# Edits to an antibody Fv against a putative quinol monooxygenase

Target, a putative quinol monooxygenase from Alphaproteobacteria: MNANGENAGECEICLVARLVPKTGQAAALADAVLSIVDDVLQEDGCIAYIPHVAKGGTGGTGATGEVIMYEVWANQATLDAHAAGPNLGRLVIRFDELLAEPLQLEVLQRIG

Starting Fv, with the heavy (HC) and light (LC) chains each numbered sequentially: VH: EVQLVESGGGLVQPGGSLRLSCAASGFTYVLDVMSWVRQAPGKGLEWVSLILSSGLTYYADSVKGRFIISRDNSKNTLYLQMNSLRAEDTAVYYCARSEIFRPMDVWGQGTTVTVSS VL: DIQLTQSPSFLSASVGDRVTITCRASQGVSRFLAWYQQKPGKAPKLLIYGASYLQSGVPSRFSGSGSGTEFKLTISSLQPEDFATYYCQQYILGTPWTFGQGTRLEIK

The two are predicted to dock like this:
Amino acid sequence: MNANGENAGECEICLVARLVPKTGQAAALADAVLSIVDDVLQEDGCIAYIPHVAKGGTGGTGATGEVIMYEVWANQATLDAHAAGPNLGRLVIRFDELLAEPLQLEVLQRIG
Amino acid sequence: EVQLVESGGGLVQPGGSLRLSCAASGFTYVLDVMSWVRQAPGKGLEWVSLILSSGLTYYADSVKGRFIISRDNSKNTLYLQMNSLRAEDTAVYYCARSEIFRPMDVWGQGTTVTVSS
Amino acid sequence: DIQLTQSPSFLSASVGDRVTITCRASQGVSRFLAWYQQKPGKAPKLLIYGASYLQSGVPSRFSGSGSGTEFKLTISSLQPEDFATYYCQQYILGTPWTFGQGTRLEIK
Repeated sequence: MNANGENAGECEICLVARLVPKTGQAAALADAVLSIVDDVLQEDGCIAYIPHVAKGGTGGTGATGEVIMYEVWANQATLDAHAAGPNLGRLVIRFDELLAEPLQLEVLQRIG
Repeated sequence: EVQLVESGGGLVQPGGSLRLSCAASGFTYVLDVMSWVRQAPGKGLEWVSLILSSGLTYYADSVKGRFIISRDNSKNTLYLQMNSLRAEDTAVYYCARSEIFRPMDVWGQGTTVTVSS
Repeated sequence: DIQLTQSPSFLSASVGDRVTITCRASQGVSRFLAWYQQKPGKAPKLLIYGASYLQSGVPSRFSGSGSGTEFKLTISSLQPEDFATYYCQQYILGTPWTFGQGTRLEIK
């Protein structure tokens, strides 16, 4: 209802995180992501935290073993607490071993 | 195009207070991180503080308890309230922006704070 | 706090030289290491992020490498406009950010 980034008290934040593994690290990346999911789902304001592996194929653009995380957070404060929080932190410290590219984030606007 | 413009610098006595502003144009983004970085004359860069879109803050130990970072997202403006100022706070103060998990890719031109008797 | 130590603090080199600046962190920062260039009287300019990714608009003669605690900035063929002070910076969210002490690069 309230436009232009004002929190109308419950402006959900939807985003996609794309994690591109180093060669030979796709399984390790998936395991590392899965290792935090249950803890992240317990965080205040976590509405969705759903890992996917890109399959590629017809029309697909993902490389083999990329992890695509779909996330929904209740508001900006809960997203920020997650971003600075310890659960994600234990994944972030492994980025030098696991990722070929920087973490990619895209904020989404829900249309359905 | 993103631009940052700092203001509010000046001459102040030790123990005094000063409030810096940074006007941002061209964006407000849920993943923005805003920072203050300072540089004393002839010295290197020192990160001072950052604030996330929600108002979550972090501070360098050298300013903790004396400086208060804040932002007004409706005005696209970042602030630094500086209290109990000391001679070592004399510096050019830069406002800088980053996306979360990224370093500071947009910088203002700085505003000068001089703390002197 | 994570301390960053750059070496050398001062470097004199000729146009066309390959130069390397090292940044060492007191504890691991994964790939959260950036390099900045600063010319006198100007704000810093981001060169490298994520230890090795070139910022848009930065010449390809700049490159970064390393992970964890040891990082390098390399200029493959020094140009006259590259005289500046270079800073590394760690940007791990959740803790105070820190800069290295800087490396001043002069032409000889």

All structures and binding effects described here were computed, not measured.

## Step 1: HC V30I + HC R102K

Next to the starting design, the HC V30I + HC R102K variant was predicted to bind far worse. In CDR-H1, Ile30 kept valine's contacts with target Ile13, Gln76 and Val107. In CDR-H3, Arg102 had hydrogen-bonded to the backbone of target Leu103, whereas lysine, despite its equal charge, found no stable partner. This step did not separate the two effects.

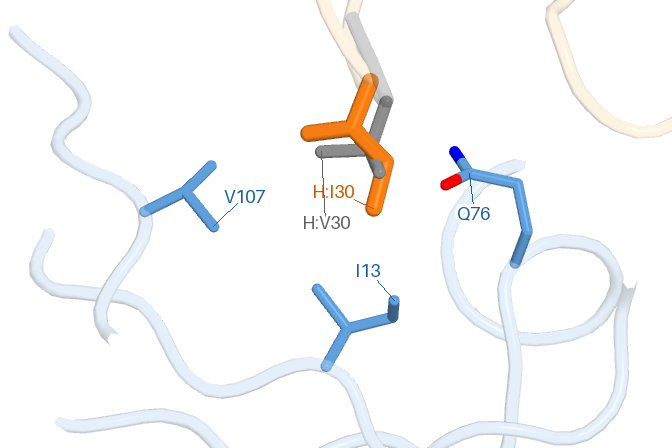
HC V30I beside target Ile13, Gln76 and Val107, with the old side chain gray, the new one orange and target residues blue. Each close-up shows one of several predicted models, with close polar atoms joined by dashes; only those that persist from model to model count as bonds in the text.

## Step 2: HC R102Y + LC S30K

For HC R102Y + LC S30K, the prediction was greatly weakened binding relative to the start. HC Arg102 had bonded to the backbone of target Leu103, while Ser30 in CDR-L1 had touched target Ile93 and bonded to the Asp96 backbone. The variant could not be placed reliably, leaving its contacts unknown.

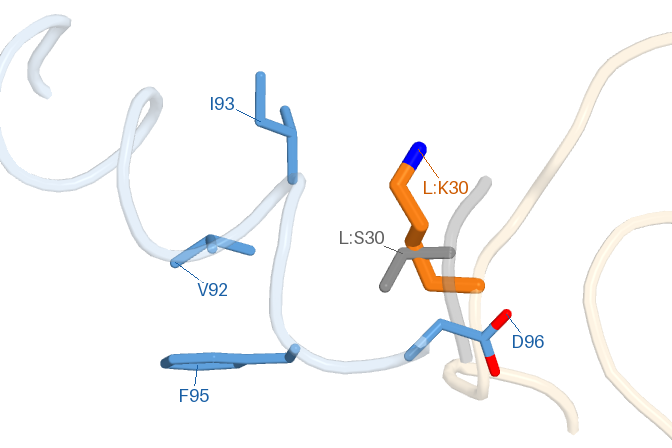
LC S30K beside target Val92, Ile93, Phe95 and Asp96.

## Step 3: HC V30L + HC F101Y

With HC V30L + HC F101Y, the Fv was expected to be a much looser partner than the starting design. HC Val30 had lain against target Ile13, Gln76 and Val107, and Phe101 in CDR-H3 against target Ala83, Leu88, Leu103 and Leu105. A hydroxyl might suit the latter, nonpolar patch poorly, but no dependable model emerged and neither edit was tested alone.

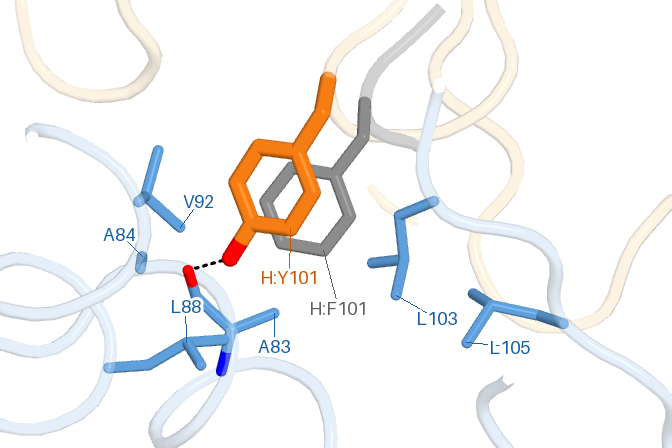
HC F101Y among target Ala83, Leu88, Leu103 and Leu105.

## Step 4: LC Y53R

The complex bearing LC Y53R was modelled as far looser than the starting one. Tyr53 in CDR-L2 had rested on target Glu101 and Pro102 and hydrogen-bonded to the backbones of Ala100 and Glu101. Arginine's placement was uncertain, but a positive charge near the glutamate apparently could not replace the ring and hydroxyl.

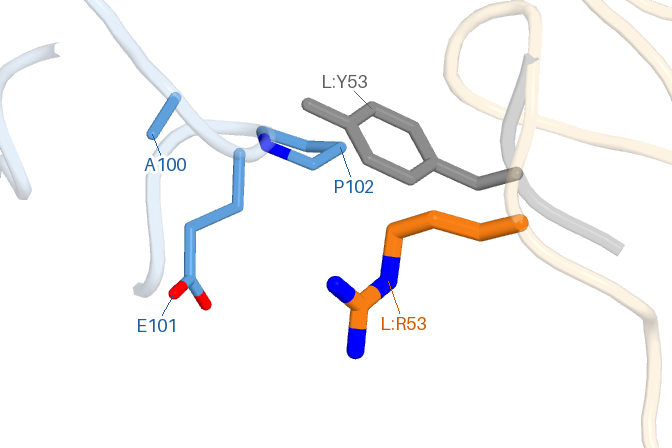
LC Y53R beside target Ala100, Glu101 and Pro102.

## Step 5: HC S54A

Compared with the start, the HC S54A variant was predicted to bind worse. In CDR-H2, alanine kept serine's backbone hydrogen bond to target Asp80 and its packing against Gln76 and Ala77, but lost the side-chain bond and packing with Asp80. HC Leu31 traded target Val107 for Leu79, HC Phe101 traded target Leu105 for Val92, and HC Leu56 left Asp80. The hydroxyl's loss seemed to go uncompensated.

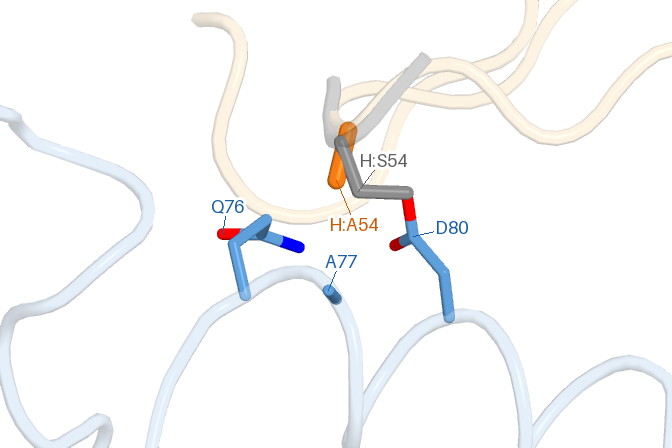
HC S54A beside target Gln76, Ala77 and Asp80.

## Step 6: HC S54Q + HC R102M

HC S54Q + HC R102M sharply weakened predicted binding relative to the start. The edits removed the hydroxyl that had bonded to target Asp80 and the guanidinium that had reached target Leu103. No trustworthy arrangement was found, so the cause remained unresolved.

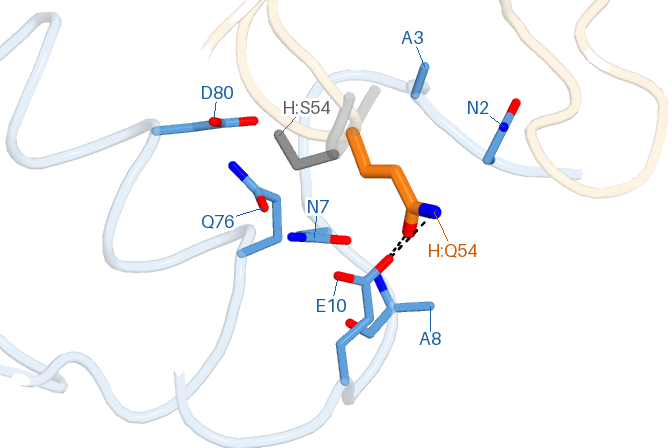
HC S54Q with target Gln76, Asp80 and N-terminal residues including Glu10.

## Step 7: HC L52I

Introducing HC L52I was expected to make the starting Fv a far looser partner. Leu52 in CDR-H2 had packed against target Asp80. Isoleucine branches closer to the backbone and may have fitted poorly there, although the model was too uncertain to show this.

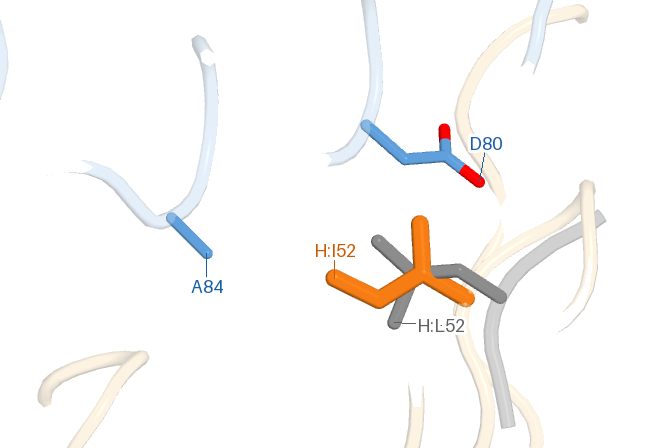
HC L52I beside target Asp80 and Ala84.

## Step 8: HC L52A

The HC L52A complex was computed to be much looser than the starting one. Alanine was probably too short to reproduce leucine's contact with target Asp80, though no reliable structure was obtained. Together with step 7, this suggested that both size and shape mattered.

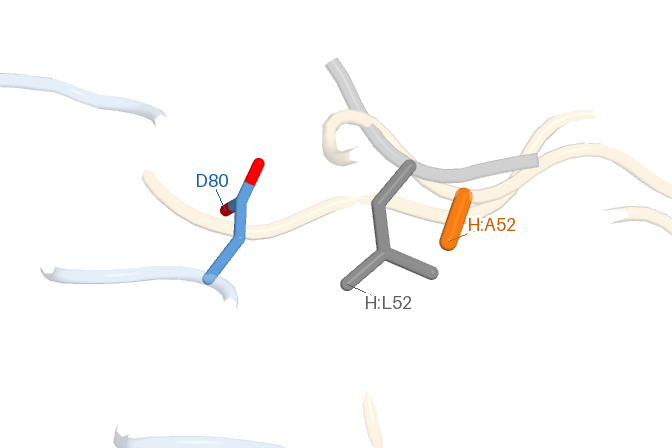
HC L52A beside target Asp80.

## Step 9: HC V30I

Next to the start, still the best design so far, the HC V30I variant was predicted to bind worse. Isoleucine retained packing with target Ile13 and Val107 and the backbone bond to Gln76, but no longer packed against Gln76. The larger decline in step 1 suggested that HC R102K had carried an additional cost.

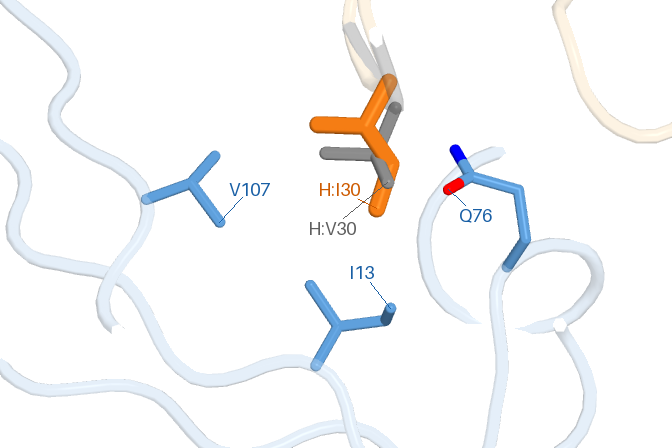
HC V30I beside target Ile13, Gln76 and Val107.

## Step 10: HC I100L

For HC I100L, the prediction was improved binding relative to the start, and the edit was carried forward. This CDR-H3 residue touched target Ala83 both before and after, so the contacts did not explain the gain. Leucine's different branching may have sat more comfortably in the loop.

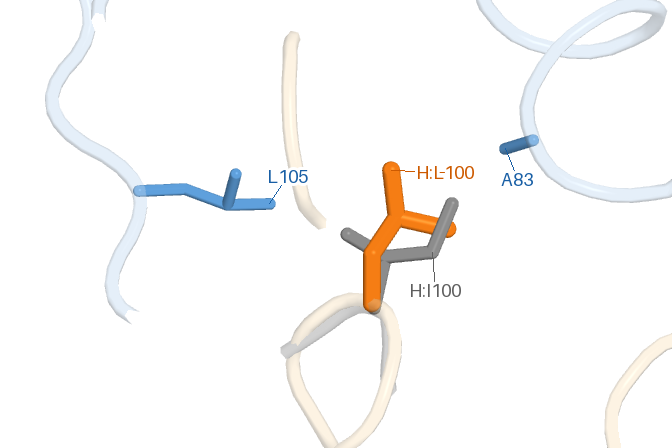
HC I100L beside target Ala83 and Leu105.

## Step 11: LC S30R

With LC S30R added, the Fv was expected to be a far looser partner than the best design so far. Arginine still touched target Ile93 but lost serine's packing with Asp96 and the bond to its backbone. LC Leu93 also lost target Ala84. Close fit by a small polar residue appeared to matter more than complementary charge.

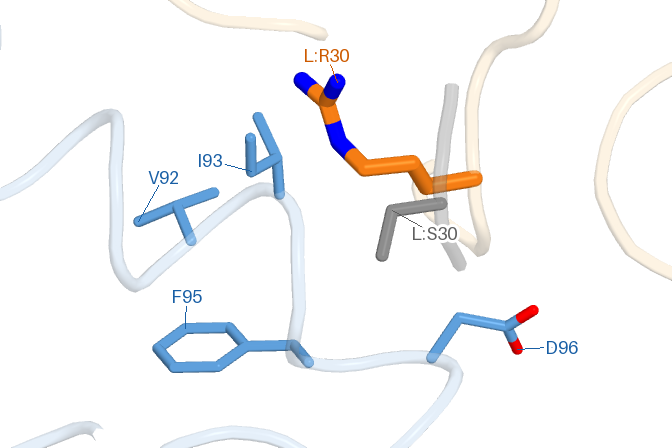
LC S30R beside target Val92, Ile93, Phe95 and Asp96.

## Step 12: HC F101M

The complex bearing HC F101M was modelled as much looser than that of the best design so far. Phenylalanine had spanned target Ala83, Leu88, Leu103 and Leu105, whereas methionine reached only Leu88. A slender, flexible chain apparently could not cover this patch, and a new bond from LC Ser30 to the target Val92 backbone did not compensate.

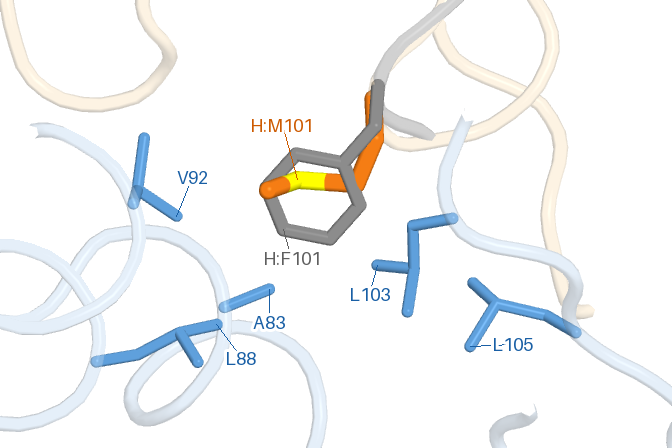
HC F101M among target Ala83, Leu88, Leu103 and Leu105.

## Step 13: LC S30D + LC Y49R

Against the best design so far, the LC S30D + LC Y49R variant was predicted to bind far worse. LC Asp30 kept target Ile93 but lost the bond to target Asp96, whose nearby negative charge probably repelled it. In the LC framework, Arg49 only grazed target Pro102, where tyrosine had packed. The Fv shifted: HC Val30, Leu31 and Phe101 lost target Ile13, Val107 and Leu105, respectively, although Phe101 gained target Val92. Neither edit's share was isolated.

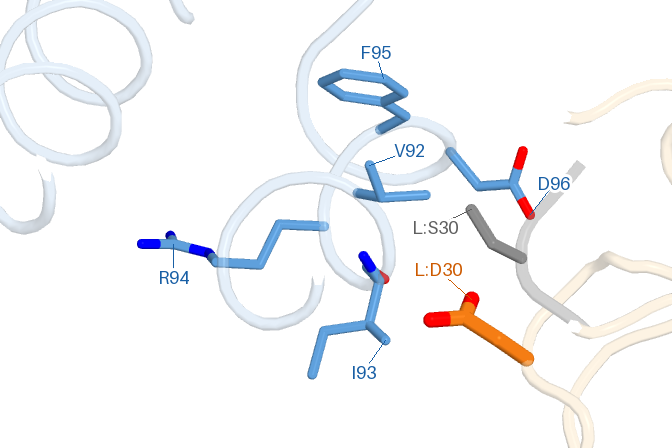
LC S30D beside target residues Val92 through Asp96.

## Step 14: HC V30Y

HC V30Y weakened predicted binding relative to the best design so far. Tyrosine preserved packing with target Ile13 and Val107 and the backbone bond to Gln76. HC Leu100 even gained target Leu105, and LC Tyr53 a bond to the target Glu101 backbone, so the contacts left the decline unexplained.

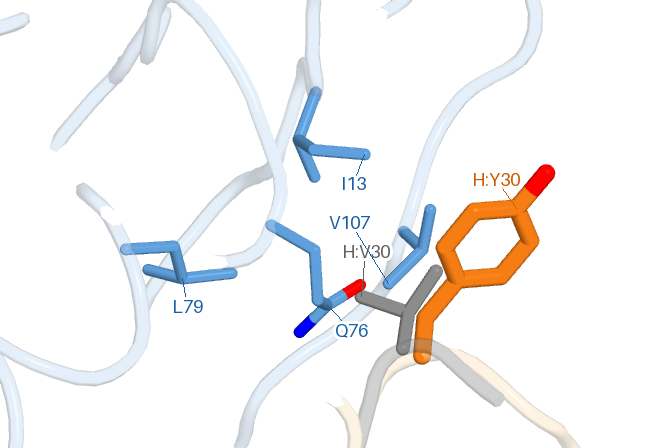
HC V30Y beside target Ile13, Gln76, Leu79 and Val107.

## Step 15: HC S54G + HC R102N

With HC S54G + HC R102N, the Fv was expected to be a tighter partner than the best design so far, and both edits were retained. HC Gly54 gave up serine's packing and side-chain bond but kept its backbone bond to target Asp80, now joined by the backbones of HC Gly55 and Leu56. Glycine's flexibility may have let the loop turn its amides toward the carboxylate, which alanine had not done.

HC Leu100 also gained target Leu105, while HC Ser53 lost target Gln76. HC Asn102 made no lasting contact, so arginine's bond to target Leu103 was dispensable in this setting. Neither edit could be credited alone.

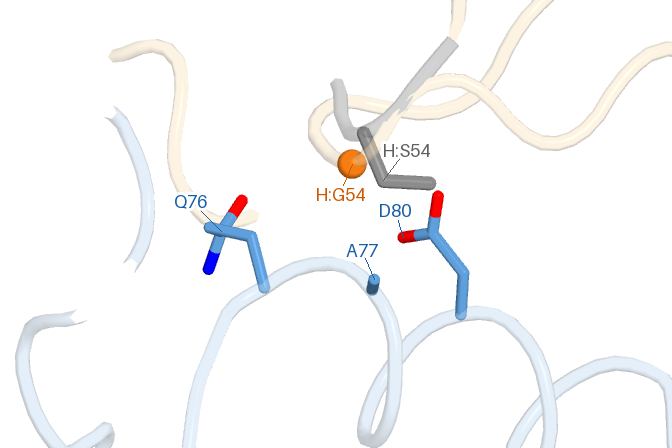
HC S54G beside target Gln76, Ala77 and Asp80.

## Step 16: HC L56P

The HC L56P complex was computed to be far looser than that of the best design so far. Proline still packed against target Asp80 but, lacking an amide hydrogen, could not donate leucine's backbone bond. HC Gly55 lost its bond to Asp80 too, although HC Ser53 regained target Gln76. This supported an important role for the CDR-H2 backbone.

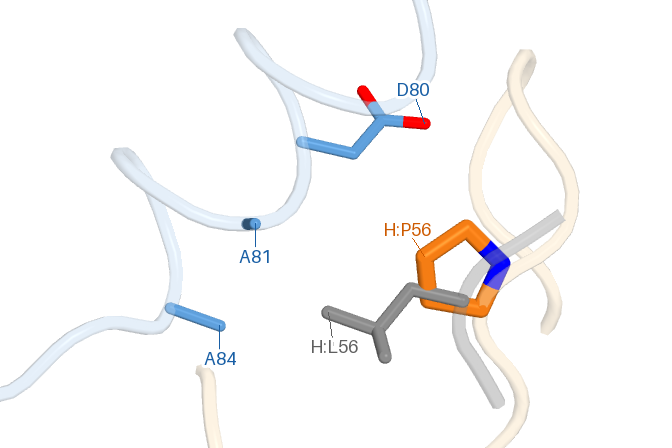
HC L56P beside target Asp80, Ala81 and Ala84.

## Step 17: HC L56K + LC G94T

Next to the best design so far, the HC L56K + LC G94T variant was predicted to bind worse. Lysine kept leucine's backbone bond and packing with target Asp80 and also reached target Ala84. In CDR-L3, Thr94 packed against the same alanine, which glycine had only brushed. These added contacts did not account for the decline.

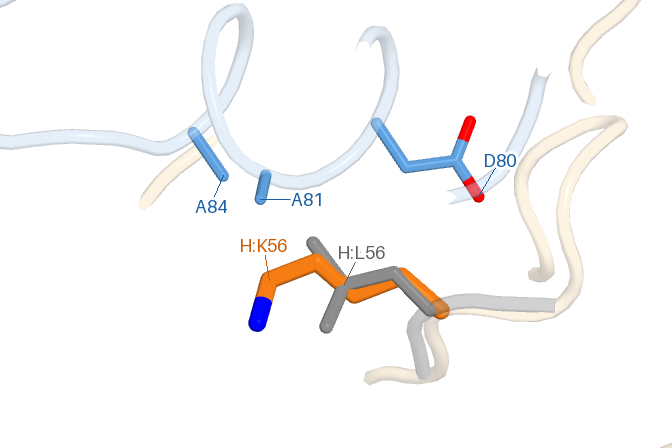
HC L56K beside target Asp80, Ala81 and Ala84.

## Step 18: HC G54R

For HC G54R, the prediction was greatly weakened binding relative to the best design so far. Glycine had bonded to target Asp80 through its backbone, whereas the arginine variant could not be positioned with confidence. A bulky side chain may have disfavored the loop conformation around Asp80, despite its opposite charge.

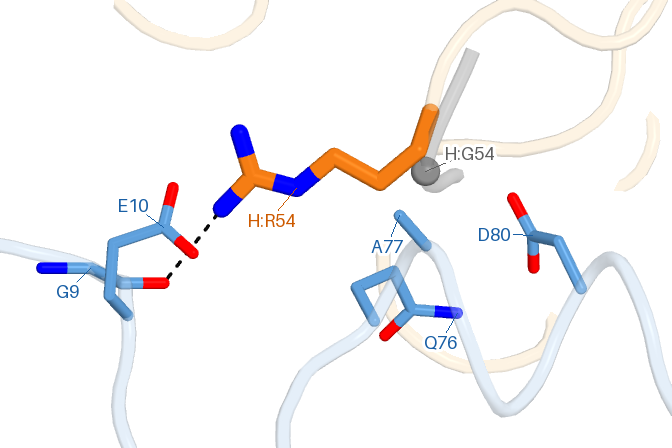
HC G54R with target Glu10, Gln76, Ala77 and Asp80.

## HC S54G + HC I100L + HC R102N

The best design overall came from step 15 and combined HC S54G + HC I100L + HC R102N. It was predicted to bind far better than the start, with a confidently modelled interface.

Final sequences: VH: EVQLVESGGGLVQPGGSLRLSCAASGFTYVLDVMSWVRQAPGKGLEWVSLILSGGLTYYADSVKGRFIISRDNSKNTLYLQMNSLRAEDTAVYYCARSELFNPMDVWGQGTTVTVSS VL: DIQLTQSPSFLSASVGDRVTITCRASQGVSRFLAWYQQKPGKAPKLLIYGASYLQSGVPSRFSGSGSGTEFKLTISSLQPEDFATYYCQQYILGTPWTFGQGTRLEIK

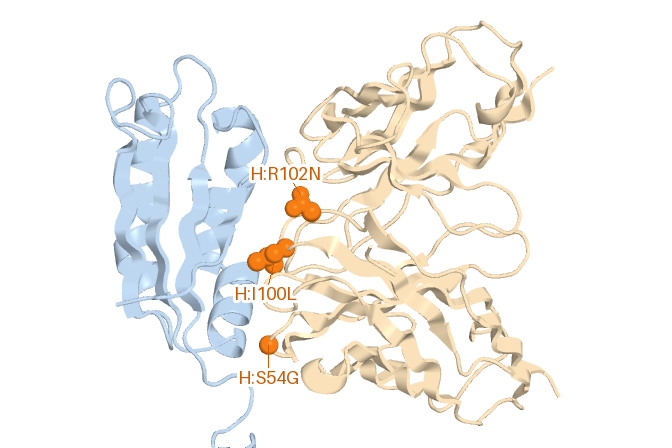
The final complex, with the target pale blue, the binder pale orange and side chains that differ from the start as orange spheres.

## What the predictions favored

The predictions favored broad nonpolar coverage of target Ala83, Leu88, Leu103 and Leu105, supplied by the ring of HC Phe101 with HC Leu100 alongside. HC Val30 and Leu31 extended this packing to target Val107, and compact valine fared better than isoleucine or tyrosine. At target Asp80, the preferred arrangement used backbone hydrogen bonds from HC Gly54, Gly55 and Leu56, with HC Leu52 packed beside them. HC Asn102, tested only with Gly54, needed no steady contact.

On the light chain, the models preferred small, polar Ser30 at target Asp96 and aromatic Tyr53 along target Ala100 to Pro102, next to LC Tyr49. HC Tyr58 and LC Arg31, Phe32 and Leu93 also made contacts but were never varied.

The predictions argued against methionine at HC 101, isoleucine or alanine at HC 52, alanine or arginine at HC 54, and proline at HC 56. They also disfavored arginine at LC 30 or LC 53: even beside acidic target residues, shape and backbone hydrogen bonding appeared to count for more than added positive charge.